Researcher: What is the target, and where does the binder sit?

Modeller: It is a DUF3168 domain-containing protein, or possibly one domain of it. A helical minibinder of 63 residues covers an exposed loop and the neighbouring strands. All structures and binding changes here are what a computational model predicts, not what anyone has observed.

Researcher: The target sequence is: MNASQIIYDKLAQFVDGKCYPLFIPKNTPNKPPYIVYQIISTEPDNSLYGITGHEWTNVQIDVYCQDYDDCLALSYQVVNELDRIKPSIYHGMQYVYDKESGLFRAIIEYGFWQTLSMN

The starting binder is: QSLAEYLAGFSAEDIRDNMRRFVRSGSPVSPMNLRIVRRVLERHHPDAAEPIMAFYRRLRAAQ

Structure prediction before any mutation:
Amino acid sequence: MNASQIIYDKLAQFVDGKCYPLFIPKNTPNKPPYIVYQIISTEPDNSLYGITGHEWTNVQIDVYCQDYDDCLALSYQVVNELDRIKPSIYHGMQYVYDKESGLFRAIIEYGFWQTLSMN
Amino acid sequence: QSLAEYLAGFSAEDIRDNMRRFVRSGSPVSPMNLRIVRRVLERHHPDAAEPIMAFYRRLRAAQ
Repeated sequence: MNASQIIYDKLAQFVDGKCYPLFIPKNTPNKPPYIVYQIISTEPDNSLYGITGHEWTNVQIDVYCQDYDDCLALSYQVVNELDRIKPSIYHGMQYVYDKESGLFRAIIEYGFWQTLSMN
Repeated sequence: QSLAEYLAGFSAEDIRDNMRRFVRSGSPVSPMNLRIVRRVLERHHPDAAEPIMAFYRRLRAAQ
């Protein structure tokens, strides 16, 4: 299971499936709340003898809500769920009012360790 | 489904609008994901690929 699928599988439950990798589809009704995420980077764990099959993934998760209190509550649900991935690091969160969308937005930065599927 | 497969279903206009959203929100598309977006555009929307990438670069430069 890749990192993008792990994020979707954990977070889609909070937003009735409105959890999108990178871009939001135009023909999908996108009433808040919804989540948009992007995998920022992956850092492979390498040895002198090649790859170990493990990597560190950094992700940005944007939570969009109509009001501030819902955005705060949902953002903590997201962090709590991601914290179940071990090992992991919660890097931080920023709250903004996004004038372009007219929504409150939480910007969450998270990192986690993952073992790649090897054949 | 890979990100490239997901994005292959987007029209060129949808990709352009999403790229504008990223710039105006203050959250740039990561370099890794930008390479994927360019590849999808070149494969599925070849006439629009350079115009859209140039559009994104102009919006970034105006920030």

The first step changes the binder's N33, in helix 3. It rests against target L22 and hydrogen-bonds to target Q38 and the I39 backbone. Is N33M positive, negative or null for affinity?

Modeller: Negative, the prediction says. Methionine touches all three residues but makes neither hydrogen bond. This spot beside a strand probably favors a polar group over extra hydrophobic surface.

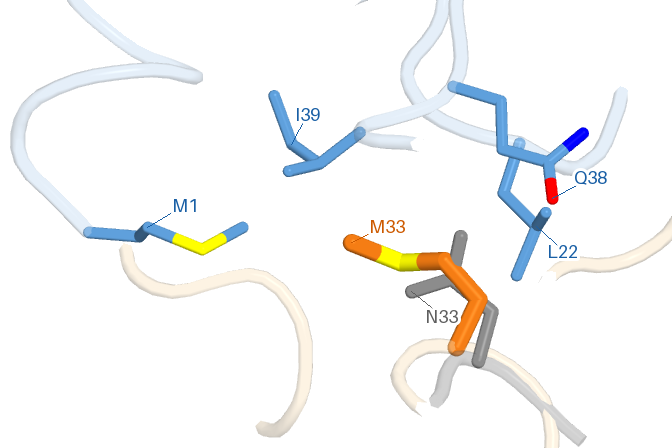
N33M with target L22, Q38 and I39, showing the old side chain in gray, the new in orange and target residues in blue. Only one of the repeated predictions is pictured each time, with dashes for its possible hydrogen bonds; the text goes by what most predictions agree on, which may be fewer bonds.

Researcher: Back on the starting design, take R24E with N33Q. R24, in helix 2, forms a salt bridge with target E100, and N33 has its two hydrogen bonds. How does this variant bind?

Modeller: Far more weakly, as modelled. E24 puts a negative charge beside target E100, while Q33 keeps the bond to the I39 backbone but loses the one to Q38. Repulsion and the longer amide could both contribute.

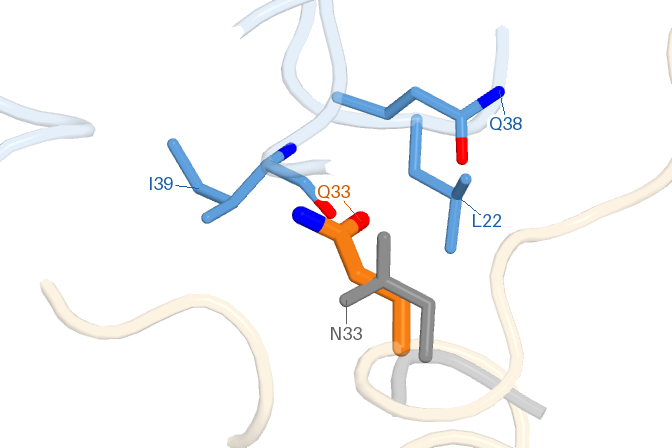
N33Q with target L22, Q38 and I39.

Researcher: M32, in helix 3, lies against target I39. Which way does M32Q shift affinity?

Modeller: Neither way; predicted affinity is about the same. Glutamine only grazes target I39 through T42, so the methionine contact seems to add little. The starting design stays.

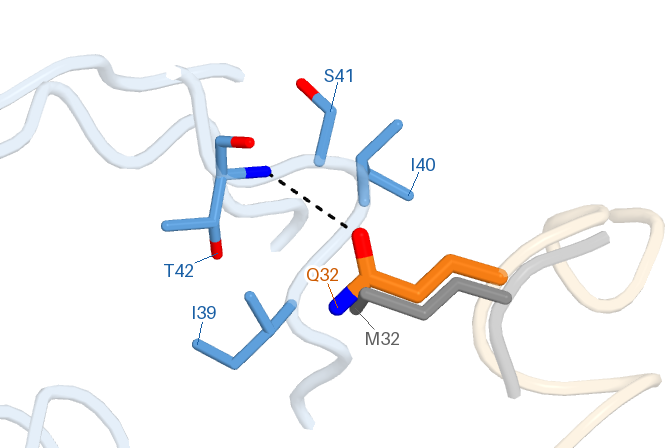
M32Q with target I39, I40, S41 and T42.

Researcher: In helix 2, N18 touches target F23 and hydrogen-bonds to the I24 backbone. R21 contacts target I24 and bonds to Y64 and the L22 backbone. How do you rate N18L with R21I?

Modeller: Very harmful in the prediction, with no reliable placement of the binder. Neither new side chain can hydrogen-bond, which may leave the target loop's backbone without partners. I cannot separate the two effects.

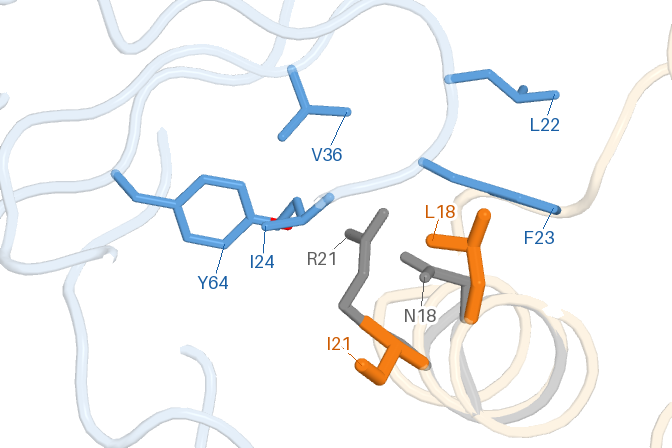
N18L and R21I laid onto the earlier design's pose, with target L22, F23, I24 and Y64.

Researcher: N18G removes that same side chain, and comes with V29L, in a binder loop where valine just brushes target L22 and Q38. Does the pair make a better binder?

Modeller: No, a worse one is predicted. L29 reaches target L22 and F23, but G18 loses the I24 backbone bond and most of its F23 contact. Glycine also tends to loosen helices. Those losses may outweigh the new packing, though neither change is seen alone.

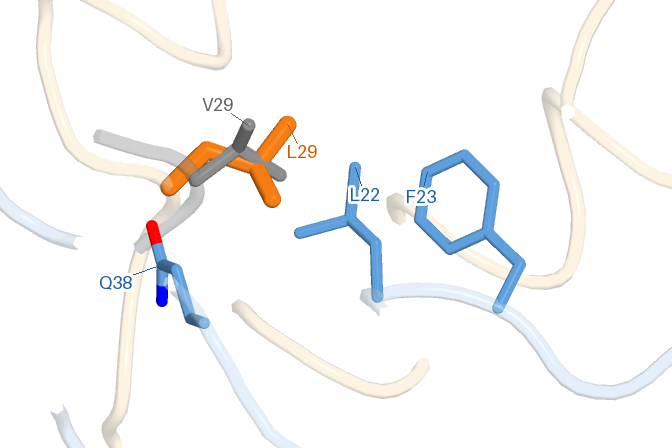
V29L with target L22, F23 and Q38.

Researcher: V37, in helix 3, sits against target F23. Is V37R positive, negative or null?

Modeller: Strongly negative for computed affinity, and the model finds no convincing complex. A long, charged side chain probably cannot fit the hydrophobic lining around that ring.

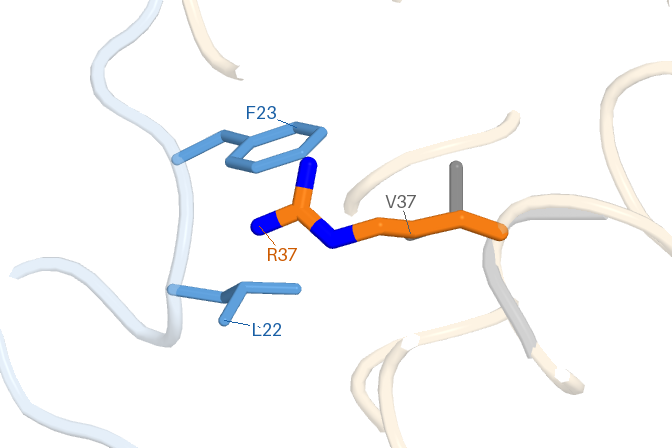
V37R laid onto the earlier design's pose, with target L22 and F23.

Researcher: D17, in helix 2, has no consistent target contact. How does D17E compare with the best design so far?

Modeller: It is expected to bind about as well, and is not kept. E17 approaches the like charge of target E100, and the binder's E13–K26 salt bridge and R21–Y64 bond to the target disappear. Apparently none of this matters much.

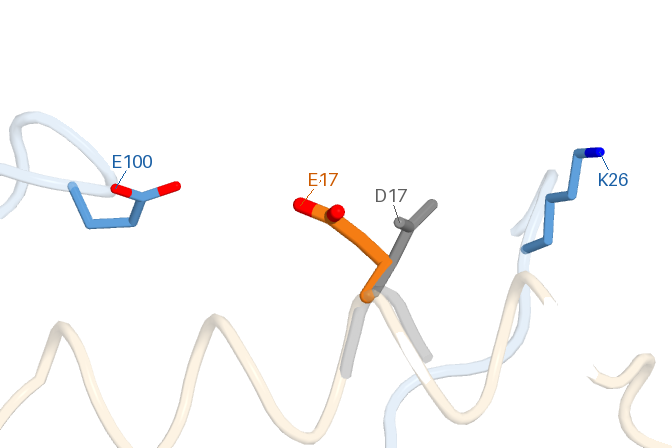
D17E with target K26 and E100.

Researcher: Y6, in helix 1, leans on target P21 and hydrogen-bonds to the F23 backbone. Where does Y6R move affinity?

Modeller: Sharply downward in the model, which leaves the binding position uncertain. Arginine can donate hydrogen bonds, but probably cannot replace a ring that fits against proline while holding a hydroxyl in place.

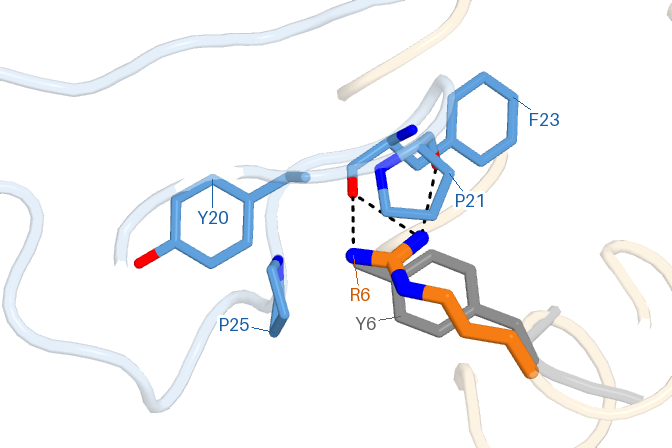
Y6R with target Y20, P21, F23 and P25.

Researcher: Consider N18R with S27E. N18 contacts target F23 and the I24 backbone; S27, in a loop, hydrogen-bonds to target Q60 and R105. How do you rate them?

Modeller: Harmful, by the prediction. Yet R18 bonds to the target's I24 and P25 backbone, and E27 keeps Q60 while forming a salt bridge with R105. Elsewhere, binder I15 loses target F23 and binder R21 loses the L22 backbone. The larger side chains may disturb the fit, despite their attractive contacts.

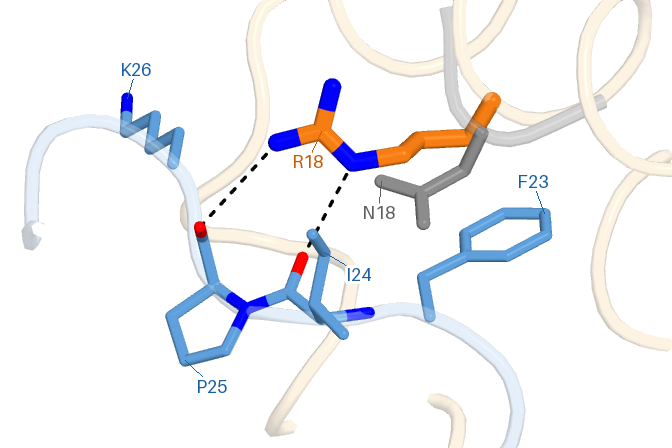
N18R with target F23, I24, P25 and K26.

Researcher: L7, in helix 1, presses on target F23. Does L7M make a better binder?

Modeller: No, the model expects a worse one. Methionine still touches F23, so the contacts do not really explain it. Branched leucine may simply fit more snugly.

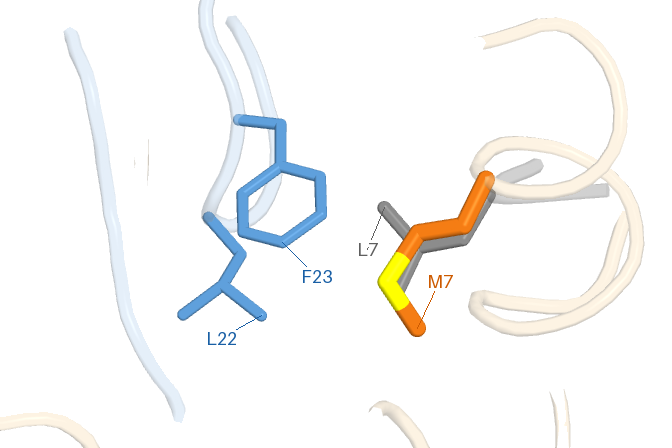
L7M with target L22 and F23.

Researcher: F10, in the loop after helix 1, covers target F23, I24 and P25. Is F10I positive, negative or null?

Modeller: Heavily negative, as predicted. Isoleucine hardly reaches F23 and loses the other two, while binder R21 also loses its contacts with target L22, I24 and Y64. Spanning this stretch seems to take a broad ring as well as hydrophobicity.

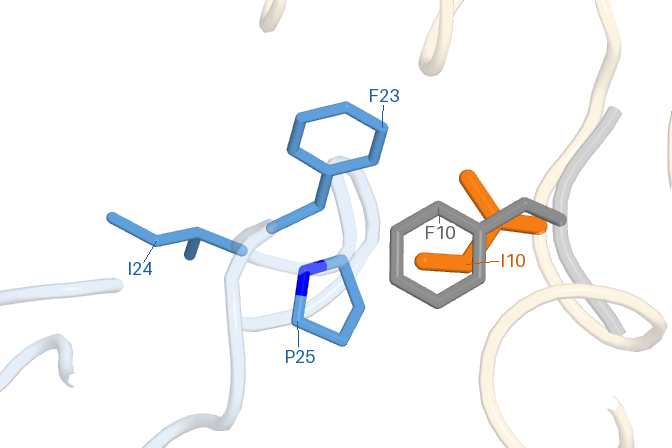
F10I with target F23, I24 and P25.

Researcher: Return to N33, with its bonds to target Q38 and I39. How does the N33I variant bind?

Modeller: Much more weakly in the prediction, with no trustworthy bound arrangement. Like methionine, isoleucine cannot make those bonds, and its branch near the backbone may add crowding.

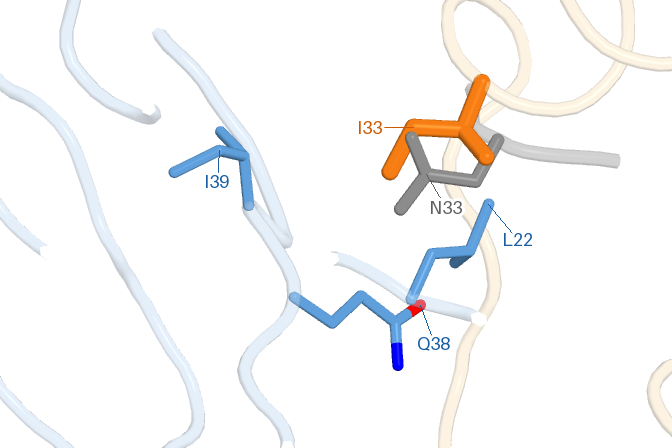
N33I with target L22, Q38 and I39.

Researcher: Now N33W replaces that asparagine, together with E13Q in helix 2, where E13 pairs with target K26. Which way does affinity go?

Modeller: Computed affinity drops. Q13 has no lasting contact. W33 spreads across target P21, L22, Y37, Q38 and I39, but without asparagine's hydrogen bonds. That fits the other changes at 33, although E13Q could contribute.

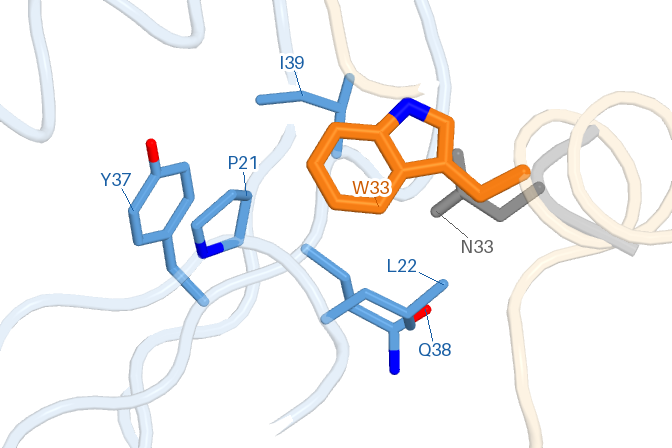
N33W with target P21, L22, Y37, Q38 and I39.

Researcher: E13 has that salt bridge, and its neighbour D14 rests against the same target K26. How do you rate E13D with D14E?

Modeller: Beneficial, the model predicts, so this becomes the best design so far. D13 gives up the salt bridge, while E14 keeps the packing and adds a hydrogen bond to the K26 backbone. Its extra reach is a plausible reason, but the credit belongs to the pair.

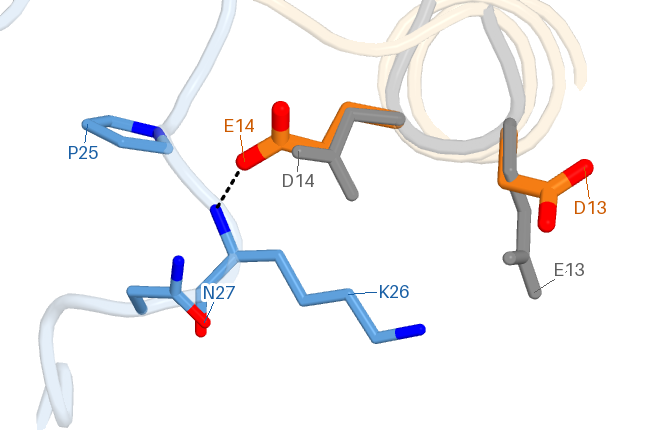
E13D and D14E with target P25, K26 and N27.

Researcher: In that design, V29 only skims target L22, F23 and Q38. Does V29I make a better binder?

Modeller: Yes, in the prediction, and it is carried forward. I29 settles against target F23, its extra carbon probably filling a small gap. Leucine reached that ring too, so N18G may have masked a benefit earlier.

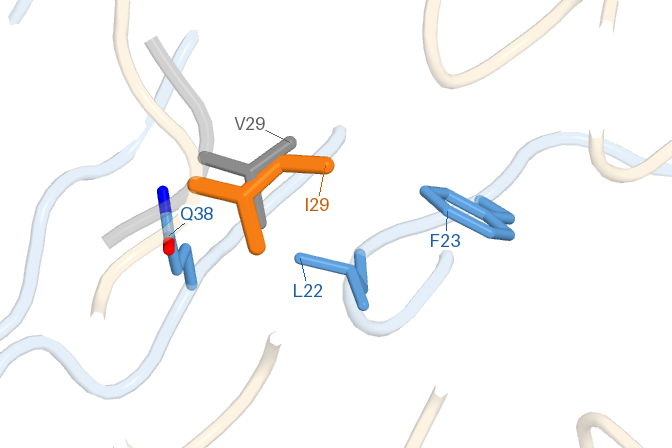
V29I with target L22, F23 and Q38.

Researcher: The binder's F22, in helix 2, lies against the target's L22 and F23. Adding F22R, is the effect positive, negative or null?

Modeller: Positive for predicted affinity, giving a new best design so far. R22 keeps both contacts and hydrogen-bonds to the target's L22 backbone. Nearby, binder S25 and S27 gain bonds to target D98 and D62. Arginine's long stem probably does the ring's packing while its tip adds a polar anchor.

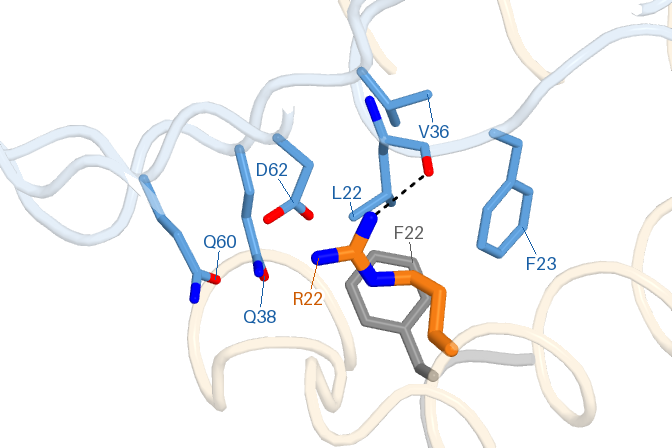
F22R with target L22, F23, Q38, Q60 and D62.

Researcher: R22E changes that arginine, with its packing and backbone bond. How does it compare with the best design so far?

Modeller: It is predicted to bind far more weakly, so arginine stays. E22 scarcely touches target L22, and binder S27, P28 and I29 lose contacts with target D62, Q38 and L22, respectively. Glutamate apparently offers neither the packing that phenylalanine and arginine share nor arginine's hydrogen-bond donors.

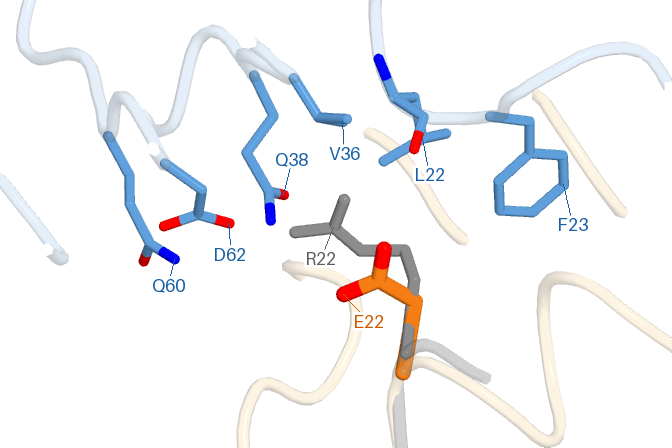
R22E with target L22, F23, Q38, Q60 and D62.

Researcher: Which design is best overall?

Modeller: The one carrying E13D, D14E, F22R and V29I. It is predicted to bind far better than the start, with a confidently modelled interface: QSLAEYLAGFSADEIRDNMRRRVRSGSPISPMNLRIVRRVLERHHPDAAEPIMAFYRRLRAAQ

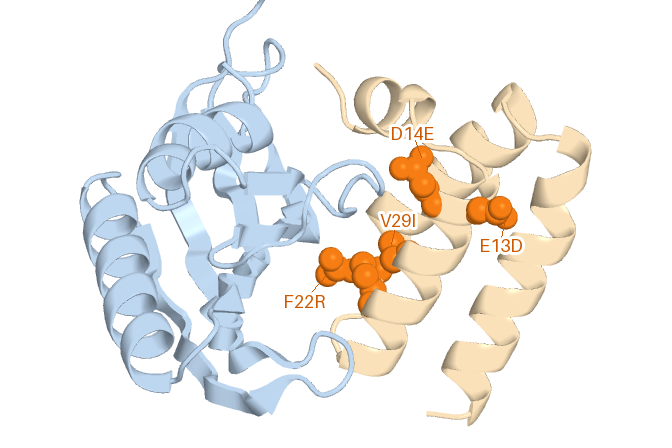
The final complex, with the target pale blue, the binder pale orange and side chains that differ from the start as orange spheres.

Researcher: What does this target want from a binder?

Modeller: The predictions favor a close hydrophobic enclosure for target F23, built from binder L7, F10, I15, M19, I29 and V37, with L3 and Y6 covering target P21. They prefer aromatic rings at binder positions 6 and 10, leucine at 7, isoleucine at 29 and a small nonpolar residue at 37.

Around that core, they favor side chains that reach the target's backbone: Y6 to F23, N18 to I24, R22 to L22, N33 to I39 and also the Q38 side chain, and E14, accompanied by D13, to K26. Small polar residues at binder 25 and 27 serve target D62, D98 and R105. Positions 17 and 32 tolerate the changes tried.

The predictions argue against replacing N33, putting arginine at 6 or 37, or putting glutamate at 22. Less certainly, since these changes came in pairs, they discourage removing the polar groups at 18 and 21 or placing an acid at 24, beside target E100.